# Mutating a minibinder against an ArsR family regulator

The target was a putative transcriptional regulator of the ArsR family.

Target sequence: MVVDQLRRSLSDDETDRLFQALADATRRDIVARVTAGEYSVSGLAALYTMSFAAVQKHVAVLERASLVTKEKRGREQIVRGNHEGLQKARHLLDQLELIWRQRASRIADILAEDDERDLP

Starting binder sequence: MRRRRFTPEQREIFREIREKLASIRDLIRVFFKALMDENGSEEERENYRGIDRELDELIRGFERLLSA

This is the structural model for those sequences.
Amino acid sequence: MVVDQLRRSLSDDETDRLFQALADATRRDIVARVTAGEYSVSGLAALYTMSFAAVQKHVAVLERASLVTKEKRGREQIVRGNHEGLQKARHLLDQLELIWRQRASRIADILAEDDERDLP
Amino acid sequence: MRRRRFTPEQREIFREIREKLASIRDLIRVFFKALMDENGSEEERENYRGIDRELDELIRGFERLLSA
């Protein structure tokens, strides 16, 4: 029950994509770099000493979560941060915070009636 | 000084994301302490610890991003 509520909060389709995309340290660094300036997939591969395919996989996860966009420019694929996607991510986290604030408030009320020694 | 070259607007968005993640983690900790210290199964306890760890890693990742 509690576990299901926690999973539901963190596993909603859009929320799940966001957390999965940001769970990897390399993907977080990619988002920061391409938000500050654009990079080709080839440039990212060189920067991280990774294969082109490995970078493509990371970028695909970020793109699916709407954190980056990718566009073809000649023979290169250019990755840049998605400002609108980052705003949506912030709003999603606001909604999650509200949900958990309400849950914590209800639990605090229940515990205040049960045993005050277990609460600081 | 010497953060990534975010615009002020970009930096604020990342800061807000970090702050919201921290708030959510703290709220989940309140919830977990209330339910798991006395009544949690080993499975539920492990699940909560996994989520807490994942959130901690995310928060620290954003802290490093904002500091670099």
């Amino acid at each position: 029950m509690v576990v299901d509520q926690l999973r539901r909060s963190l596993s909603d389709d859009e929320t799940d994509r966001l957390f999965q995309a940001l769970a990897d340290a390399t993907r977080r660094d990619i988002v920061a770099r391409v938000t500050a300036g654009e990079y080709s997939v080839s440039g990212l591969a060189a920067l991280y000493t990774m294969s082109f395919a490995a970078v493509q996989k990371h970028v695909a996860v970020l793109e699916r979560a709407s954190l980056v966009t990718k566009e073809k420019r000649g023979r290169e694929q250019i990755v840049r941060g998605n400002h609108e996607g980052l705003q949506k991510a912030r709003h999603l986290l606001d909604q999650l915070e509200l949900i958990w604030r309400q849950r914590a408030s209800r639990i605090a009320d229940i515990l205040a009636e049960d045993d005050e020694r277990d609460l600081p | 000084m010497r953060r990534r070259r975010f615009t002020p607007e970009q930096r604020e968005i990342f800061r807000e994301i970090r702050e919201k993640l921290a708030s959510i983690r703290d709220l989940i900790r309140v919830f977990f302490k209330a339910l798991m210290d006395e009544n949690g199964s080993e499975e539920e306890r492990e699940n909560y610890r996994g989520i807490d760890r994942e959130l901690d890693e995310l928060i620290r990742g954003f802290e490093r991003l904002l500091s670099a």

All structures and binding effects described here were predicted by computation, and none was measured.

## Candidate 1: L27→A, F31→G, I51→A

The combination of L27→A, F31→G and I51→A was predicted to be strongly destabilizing for binding relative to the starting design. On the binder's first helix, L27 had rested against target W100 and R101, and F31 against W100, R103 and I107; on its second, I51 had met target L6. The variant could not be placed reliably, probably because so much nonpolar surface was removed at once.

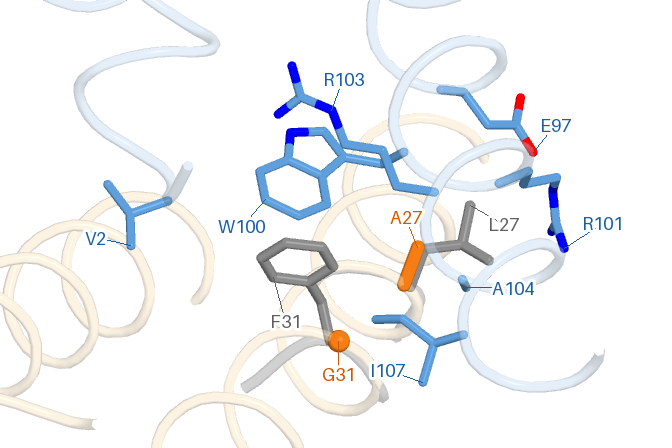
L27→A and F31→G near target W100, R101, R103 and I107, with old side chains gray, new ones orange and target residues blue. Each close-up shows one of several predicted models, with close polar atoms joined by dashes; some don't hold up in repeat predictions, and the text doesn't count them.

## Candidate 2: S23→A, I28→R, E38→I

Within the binder, S23→A, I28→R and E38→I left predicted affinity about the same, and were not kept. Alanine gave up the serine's hydrogen bonds to target E97 and R101. In a different pose, binder residue 28 exchanged target L6 and W100 for L93, E97 and a salt bridge to D94, which may have compensated. Binder position 38 made no lasting contact either way.

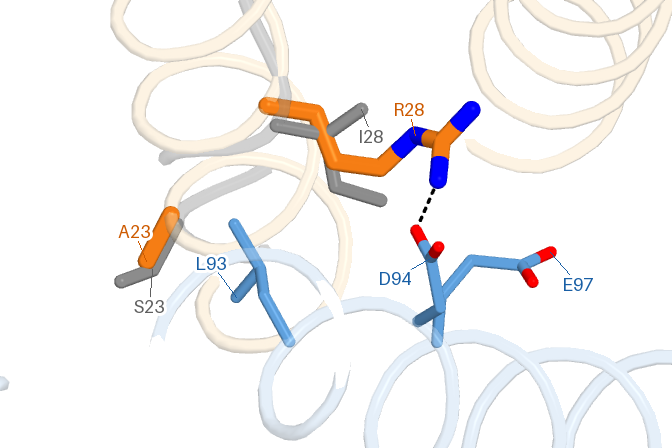
I28→R and S23→A near target L93, D94 and E97, with the old binder laid onto the new pose.

## Candidate 3: E9→K, I13→H, G61→A

The binder was changed by E9→K, I13→H and G61→A, and severe impairment of predicted binding followed. Binder E9 had hydrogen-bonded to target H83, I13 had leaned on target L86 and Q87, and G61 had grazed target R28. No dependable complex emerged. A polar histidine may have suited the leucine surface poorly, though its effect was not isolated.

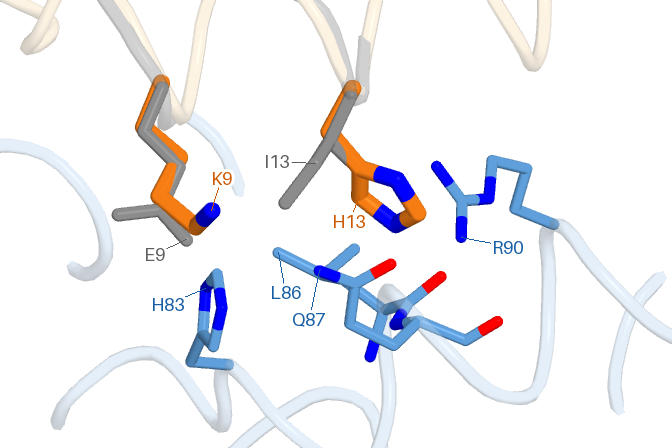
I13→H and E9→K, overlaid on the earlier pose, near target H83, L86, Q87 and R90.

## Candidate 4: E9→D, F14→E, Y48→M

Carrying E9→D, F14→E and Y48→M, the binder was predicted to bind far worse than the starting design, and its placement became uncertain. Binder F14 had covered target V31, T35 and L86, a largely nonpolar patch where burying a carboxylate should be costly. The shorter aspartate might also have missed target H83, while binder Y48 had no regular partner to lose.

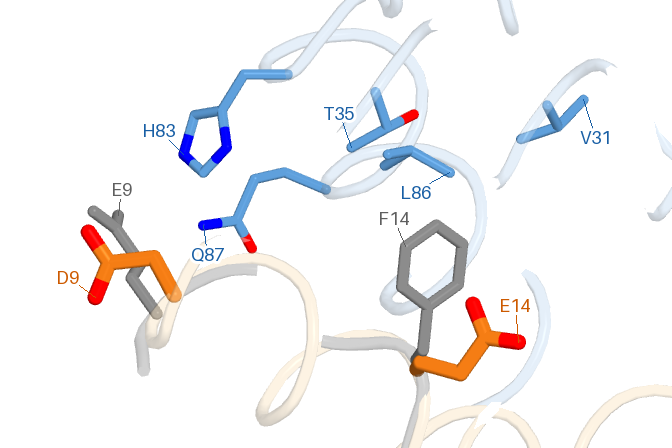
F14→E and E9→D, overlaid on the earlier pose, near target V31, T35, H83 and L86.

## Candidate 5: K33→H, N47→K, E54→K

The modelled interaction of the K33→H, N47→K, E54→K variant lost much of its strength, leaving no trustworthy pose. The contacts did not explain this: binder K33 and N47 had no consistent target partners, and E54 only brushed target A23.

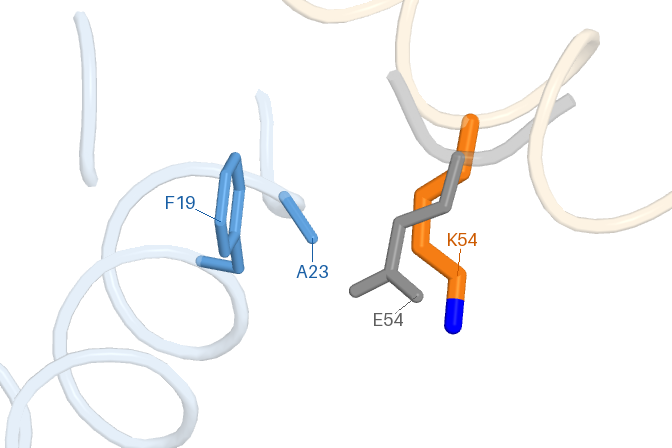
E54→K near target F19 and A23.

## Candidate 6: S23→H, V30→W, I51→M

For S23→H, V30→W and I51→M, the computed verdict was strongly destabilizing for binding. Binder S23 had hydrogen-bonded to target E97 and R101, V30 had sat against target A104, and I51 against target L6. Bulky rings replacing two small side chains could have crowded the interface, but there was no reliable structure in which to check.

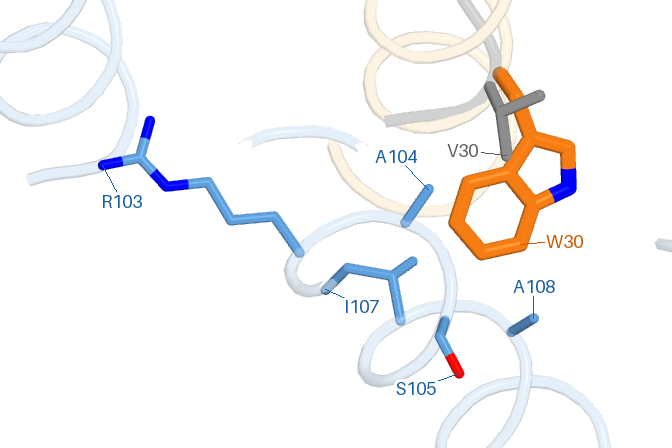
V30→W, overlaid on the earlier pose, near target R103, A104, I107 and A108.

## Candidate 7: L21→G, N47→K, E54→L

Together, L21→G, N47→K and E54→L sharply decreased predicted affinity, so the starting design remained the best so far. Of the three binder residues, only L21 had made a firm contact, with target L93. Glycine removes that side chain and tends to loosen a helix, which may explain why no convincing pose was found. N47→K, shared with candidate 5, could also have contributed.

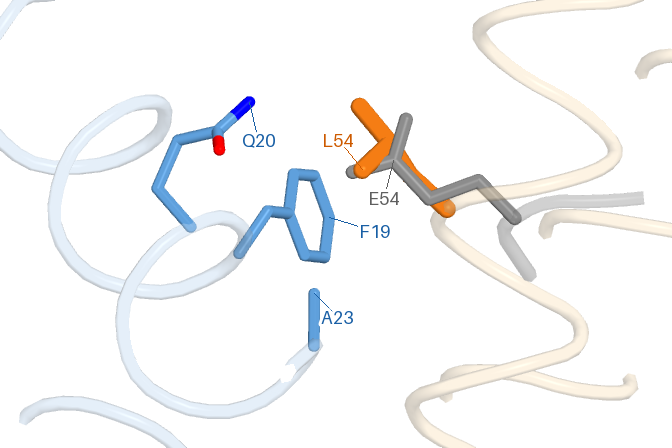
E54→L near target F19, Q20 and A23.

## Candidate 8: F31→V, L55→K, G61→F

The binder received F31→V, L55→K and G61→F, and predicted binding was greatly enhanced, making this the best design so far. Where glycine had scarcely reached target R28, binder F61 lay against R28 and A32; an aromatic face can cover both an arginine side chain and a methyl group. Binder K55 engaged target F19 more fully than leucine had, plausibly through its methylenes. Binder V31 kept target W100, R103 and I107 and added A104.

The gain came despite binder Q10 and F14 losing their packing against target T35, and F14 against target V31. The new ring was an attractive explanation, but the three mutations were never separated.

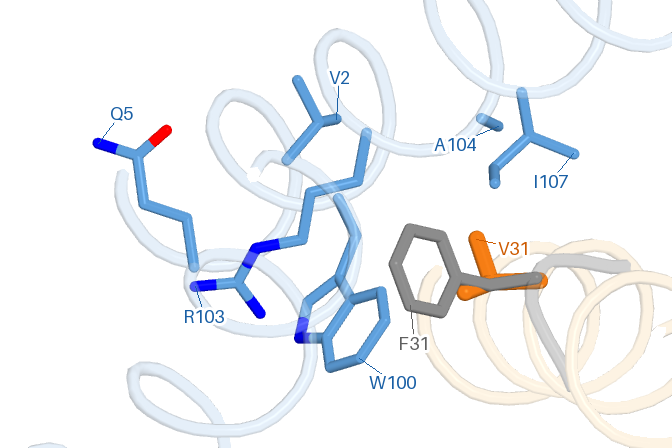
F31→V near target W100, R103, A104 and I107.

## Candidate 9: E16→Q, E44→A, E54→L

With E16→Q, E44→A and E54→L, the binder was expected to bind much like candidate 8, which was retained. Binder Q16 replaced a salt bridge to target R90 with a hydrogen bond, and A44 forfeited one to target R7. Perhaps offsetting this, binder L54 reached target A23 as well as F19, I17 met target L86, and E57 paired with target R28.

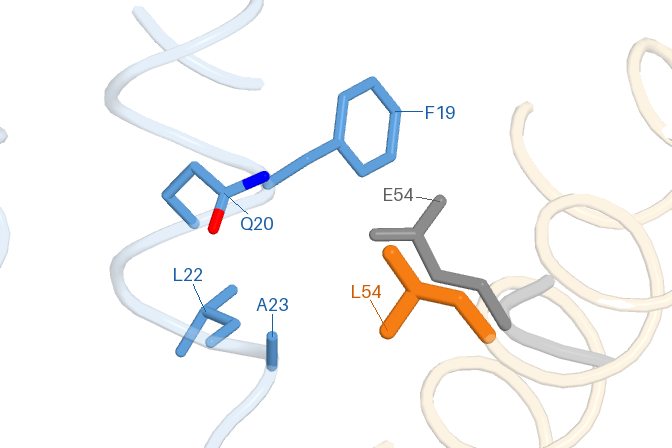
E54→L near target F19, Q20, L22 and A23.

## Candidate 10: E19→D, I28→N, S67→A

The interaction made by the E19→D, I28→N, S67→A variant was predicted to be far weaker than that of candidate 8. The binder adopted another pose, with N28 against target L93 whereas I28 had touched W100. Binder positions 19 and 67 had no persistent contacts before or after, so losing the nonpolar contact was a possible cause, though an unproven one.

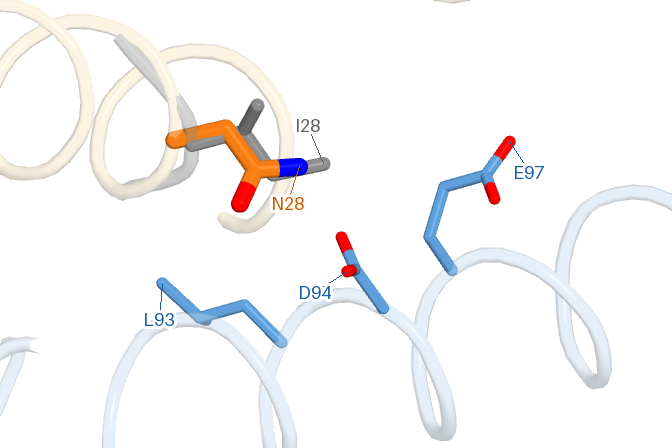
I28→N near target L93, D94 and E97, with the old binder laid onto the new pose.

## Candidate 11: E16→Q, G40→I, D56→T

The set E16→Q, G40→I and D56→T was computed to be stabilizing for binding, and was carried forward in the new best design so far. Binder Q16 again lay along target R90, with a hydrogen bond replacing the salt bridge. Elsewhere, binder F14 and I17 gained packing against target L86, and E44 against target R7.

Binder positions 40, in the loop, and 56, on the second helix, had no steady target partners but may have acted through the binder's shape. E16→Q had brought no net gain in the company it had in candidate 9, so it could not be given the credit alone.

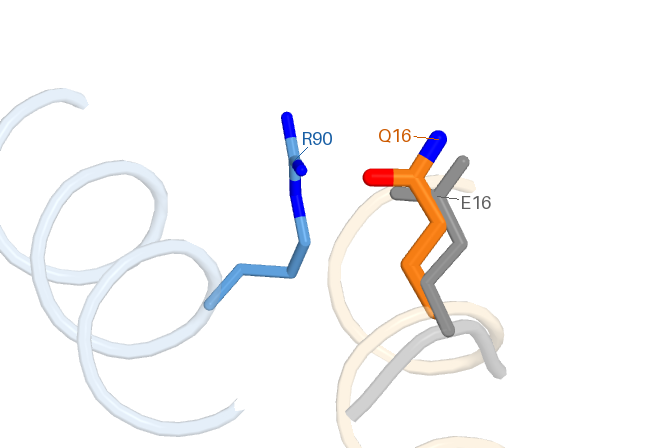
E16→Q beside target R90.

## Candidate 12: I28→N, I51→A, E54→L

Introducing I28→N, I51→A and E54→L did not appreciably alter predicted affinity, and candidate 11 stayed. This time binder N28 remained on target W100, showing that asparagine need not force a new pose. Binder I51 no longer had a regular contact to lose, and L54 again added target A23 to F19. New contacts from binder E38 to target V3 and binder L58 to target R28 brought no overall advantage.

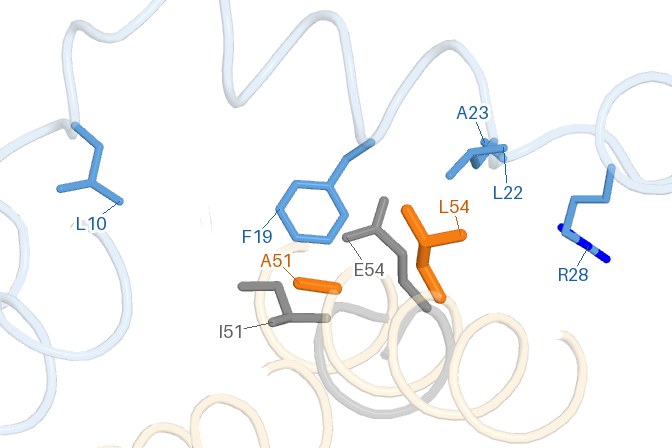
E54→L and I51→A near target L10, F19, L22 and A23.

## Candidate 13: E9→N, I24→N, A34→I

The binder was altered by E9→N, I24→N and A34→I, with a large impairment of modelled binding and no well-defined complex. Binder E9 and A34 had been marginal contacts, whereas I24 had nestled among target L93, L96 and E97. An amide there would shed water with few replacement hydrogen bonds from the leucines, making I24→N the likeliest cause.

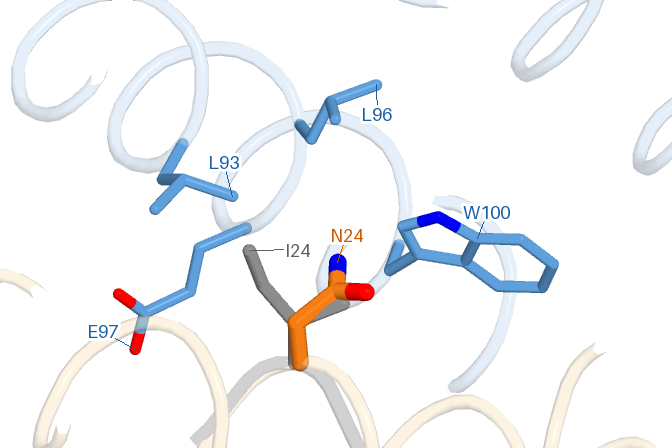
I24→N near target L93, L96, E97 and W100.

## Candidate 14: Q16→A, I17→L, K20→R

Bearing Q16→A, I17→L and K20→R, the binder was predicted to bind worse than the best design so far. Binder A16 still touched target R90 but lost the hydrogen bond. Binder L17 met target A89 in place of L86, which also lost contact with binder F14. Since R20 preserved the salt bridges to target D94 and E97, the losses around L86 and R90 seemed the better explanation.

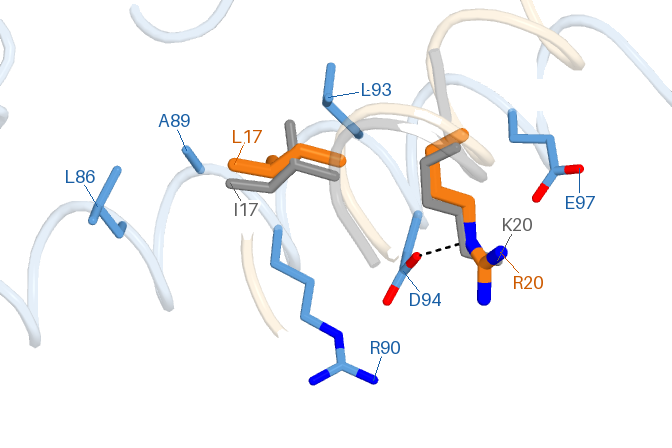
K20→R and I17→L near target L86, A89, R90, L93, D94 and E97.

## Candidate 15: F6→Q, I13→S, S23→Y

The computed interaction of the F6→Q, I13→S, S23→Y variant weakened greatly, and its geometry was unresolved. Binder F6 had covered target T35 and A36, and I13 had fitted among target H83, L86, Q87 and R90. Polar replacements probably eroded both patches, while tyrosine may have been too large to reproduce the serine's hydrogen bond to target E97.

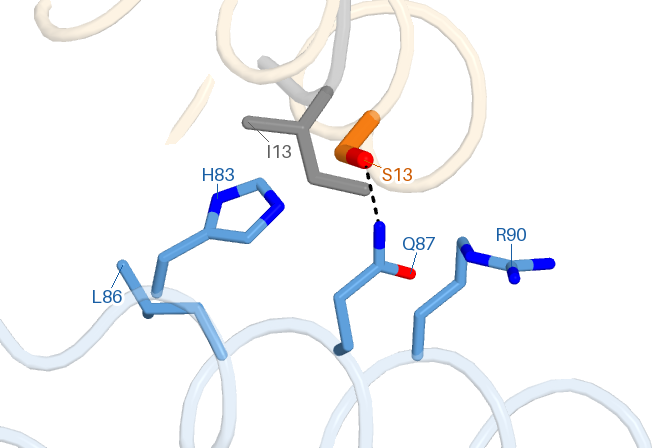
I13→S near target H83, L86, Q87 and R90.

## Candidate 16: R4→L, L27→Y, V31→F

The prediction for R4→L, L27→Y and V31→F was roughly neutral for binding, and they were not adopted. Binder L4 settled on target A32, R33 and A36, where arginine had only skimmed A36. Y27 kept target W100 and R101 and added E97 and A104, while the restored F31 traded target A104 for L6 and I107. Binder F14 and E44, however, lost packing against target L86 and R7, respectively, possibly cancelling those gains.

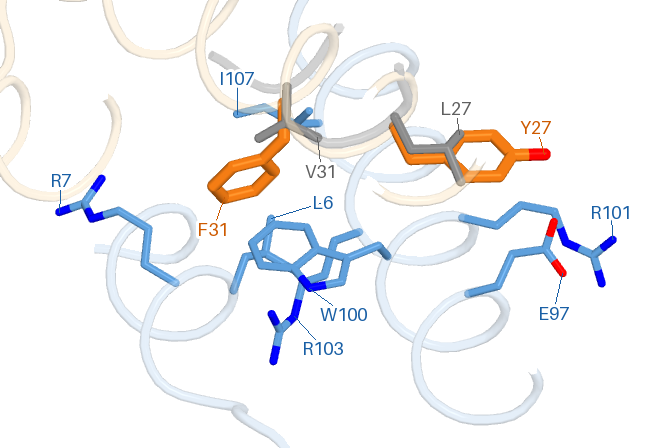
V31→F and L27→Y near target L6, E97, W100, R101, R103 and I107.

## Candidate 17: F14→L, K20→I, L27→K

In the binder, F14→L, K20→I and L27→K steeply lowered expected affinity, and no credible pose remained. Isoleucine could not replace the salt bridges from binder K20 to target D94 and E97. Lysine at 27 would bring a positive charge beside target R101, and leucine at 14 offered less surface to target T35 and L86. Any of these could have mattered.

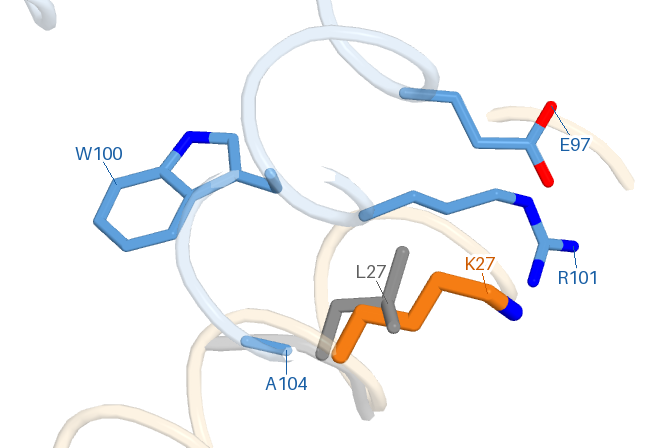
L27→K, overlaid on the earlier pose, near target E97, W100, R101 and A104.

## Candidate 18: F6→L, I17→L, E38→P

After F6→L, I17→L and E38→P, predicted binding was heavily impaired. Binder L6 kept target A36 but lost T35, and L17 gained target A89 but left L86 and L93. The pose shifted, separating binder I13 from target H83 and binder L21 from target L93. Proline removed a like-charge approach to target D114, but may have strained the loop. As in candidate 14, leucine at 17 accompanied a loss of L86, suggesting that isoleucine's shape fitted better.

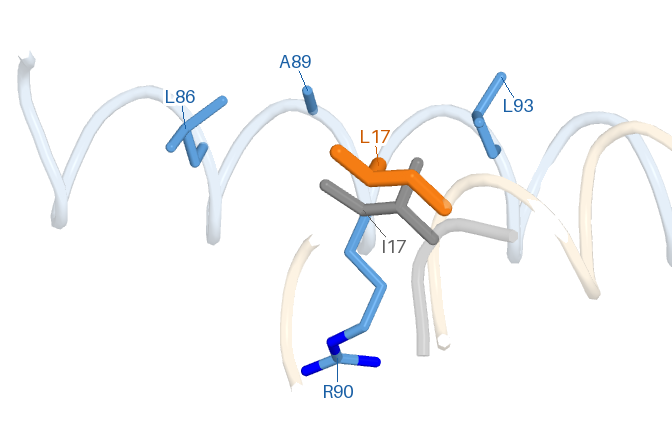
I17→L near target L86, A89, R90 and L93.

## Candidate 19: R4→L, S23→A, I28→N

Carrying R4→L, S23→A and I28→N, the binder was modelled as binding far worse than the best design so far. Binder L4 reached target A32 and A36, and N28 stayed on target W100, but A23 lost the hydrogen bond to target E97. The binder shifted, its I13 leaving target H83 and its I17 leaving target L86. Each mutation had appeared in a neutral candidate, so their cost apparently depended on context.

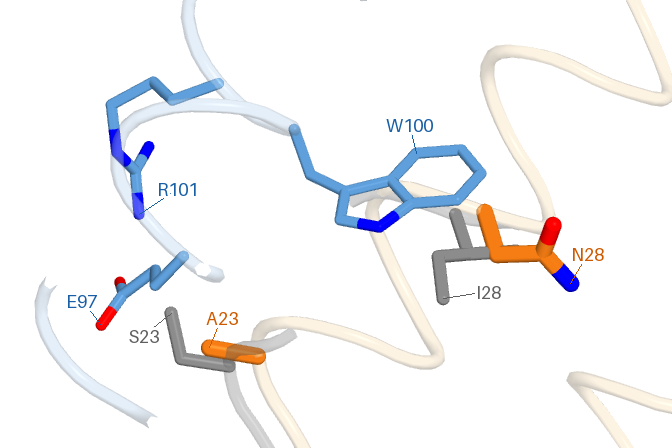
S23→A and I28→N near target E97, W100 and R101.

## The final design: E16→Q, F31→V, G40→I, L55→K, D56→T, G61→F

Candidate 11, which also carried the mutations of candidate 8, was the best overall. It had a confidently modelled interface and was predicted to bind far better than the starting design.

Final binder sequence: MRRRRFTPEQREIFRQIREKLASIRDLIRVVFKALMDENISEEERENYRGIDREKTELIRFFERLLSA

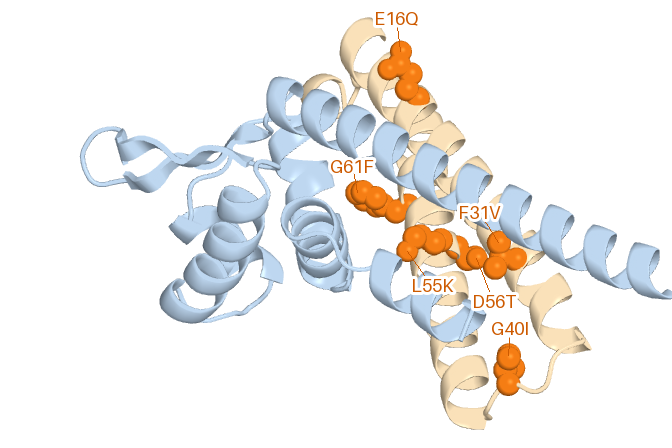
The final complex, with the target pale blue, the binder pale orange and side chains that differ from the start as orange spheres.

## What the predictions favored

The predictions favored a nonpolar stripe along the binder's first helix: I13, F14 and I17 around target L86, L21 and I24 against target L93, and L27, I28 and V31 around target W100. Aromatics at binder positions 27 and 31 were tolerated. Alongside ran polar partners, with a positive side chain at binder position 20 for target D94 and E97, a small hydrogen-bond donor at 23 for E97, and an acceptor at 16 for R90.

Binder F6 covered target T35 and A36. On the second helix, the favored design placed an aromatic ring at 61 against target R28 and A32, and long side chains at 54, 55 and 58 around target F19.

Because mutations always came in groups, the warnings are inferences. The predictions argued against polar residues at binder positions 13, 14 and 24, glycine in the contact stripe, leucine at 17, bulky rings at 23 and loss of the ring at 6. Asparagine at 28 was risky, and extra peripheral contacts did not by themselves ensure stronger predicted binding.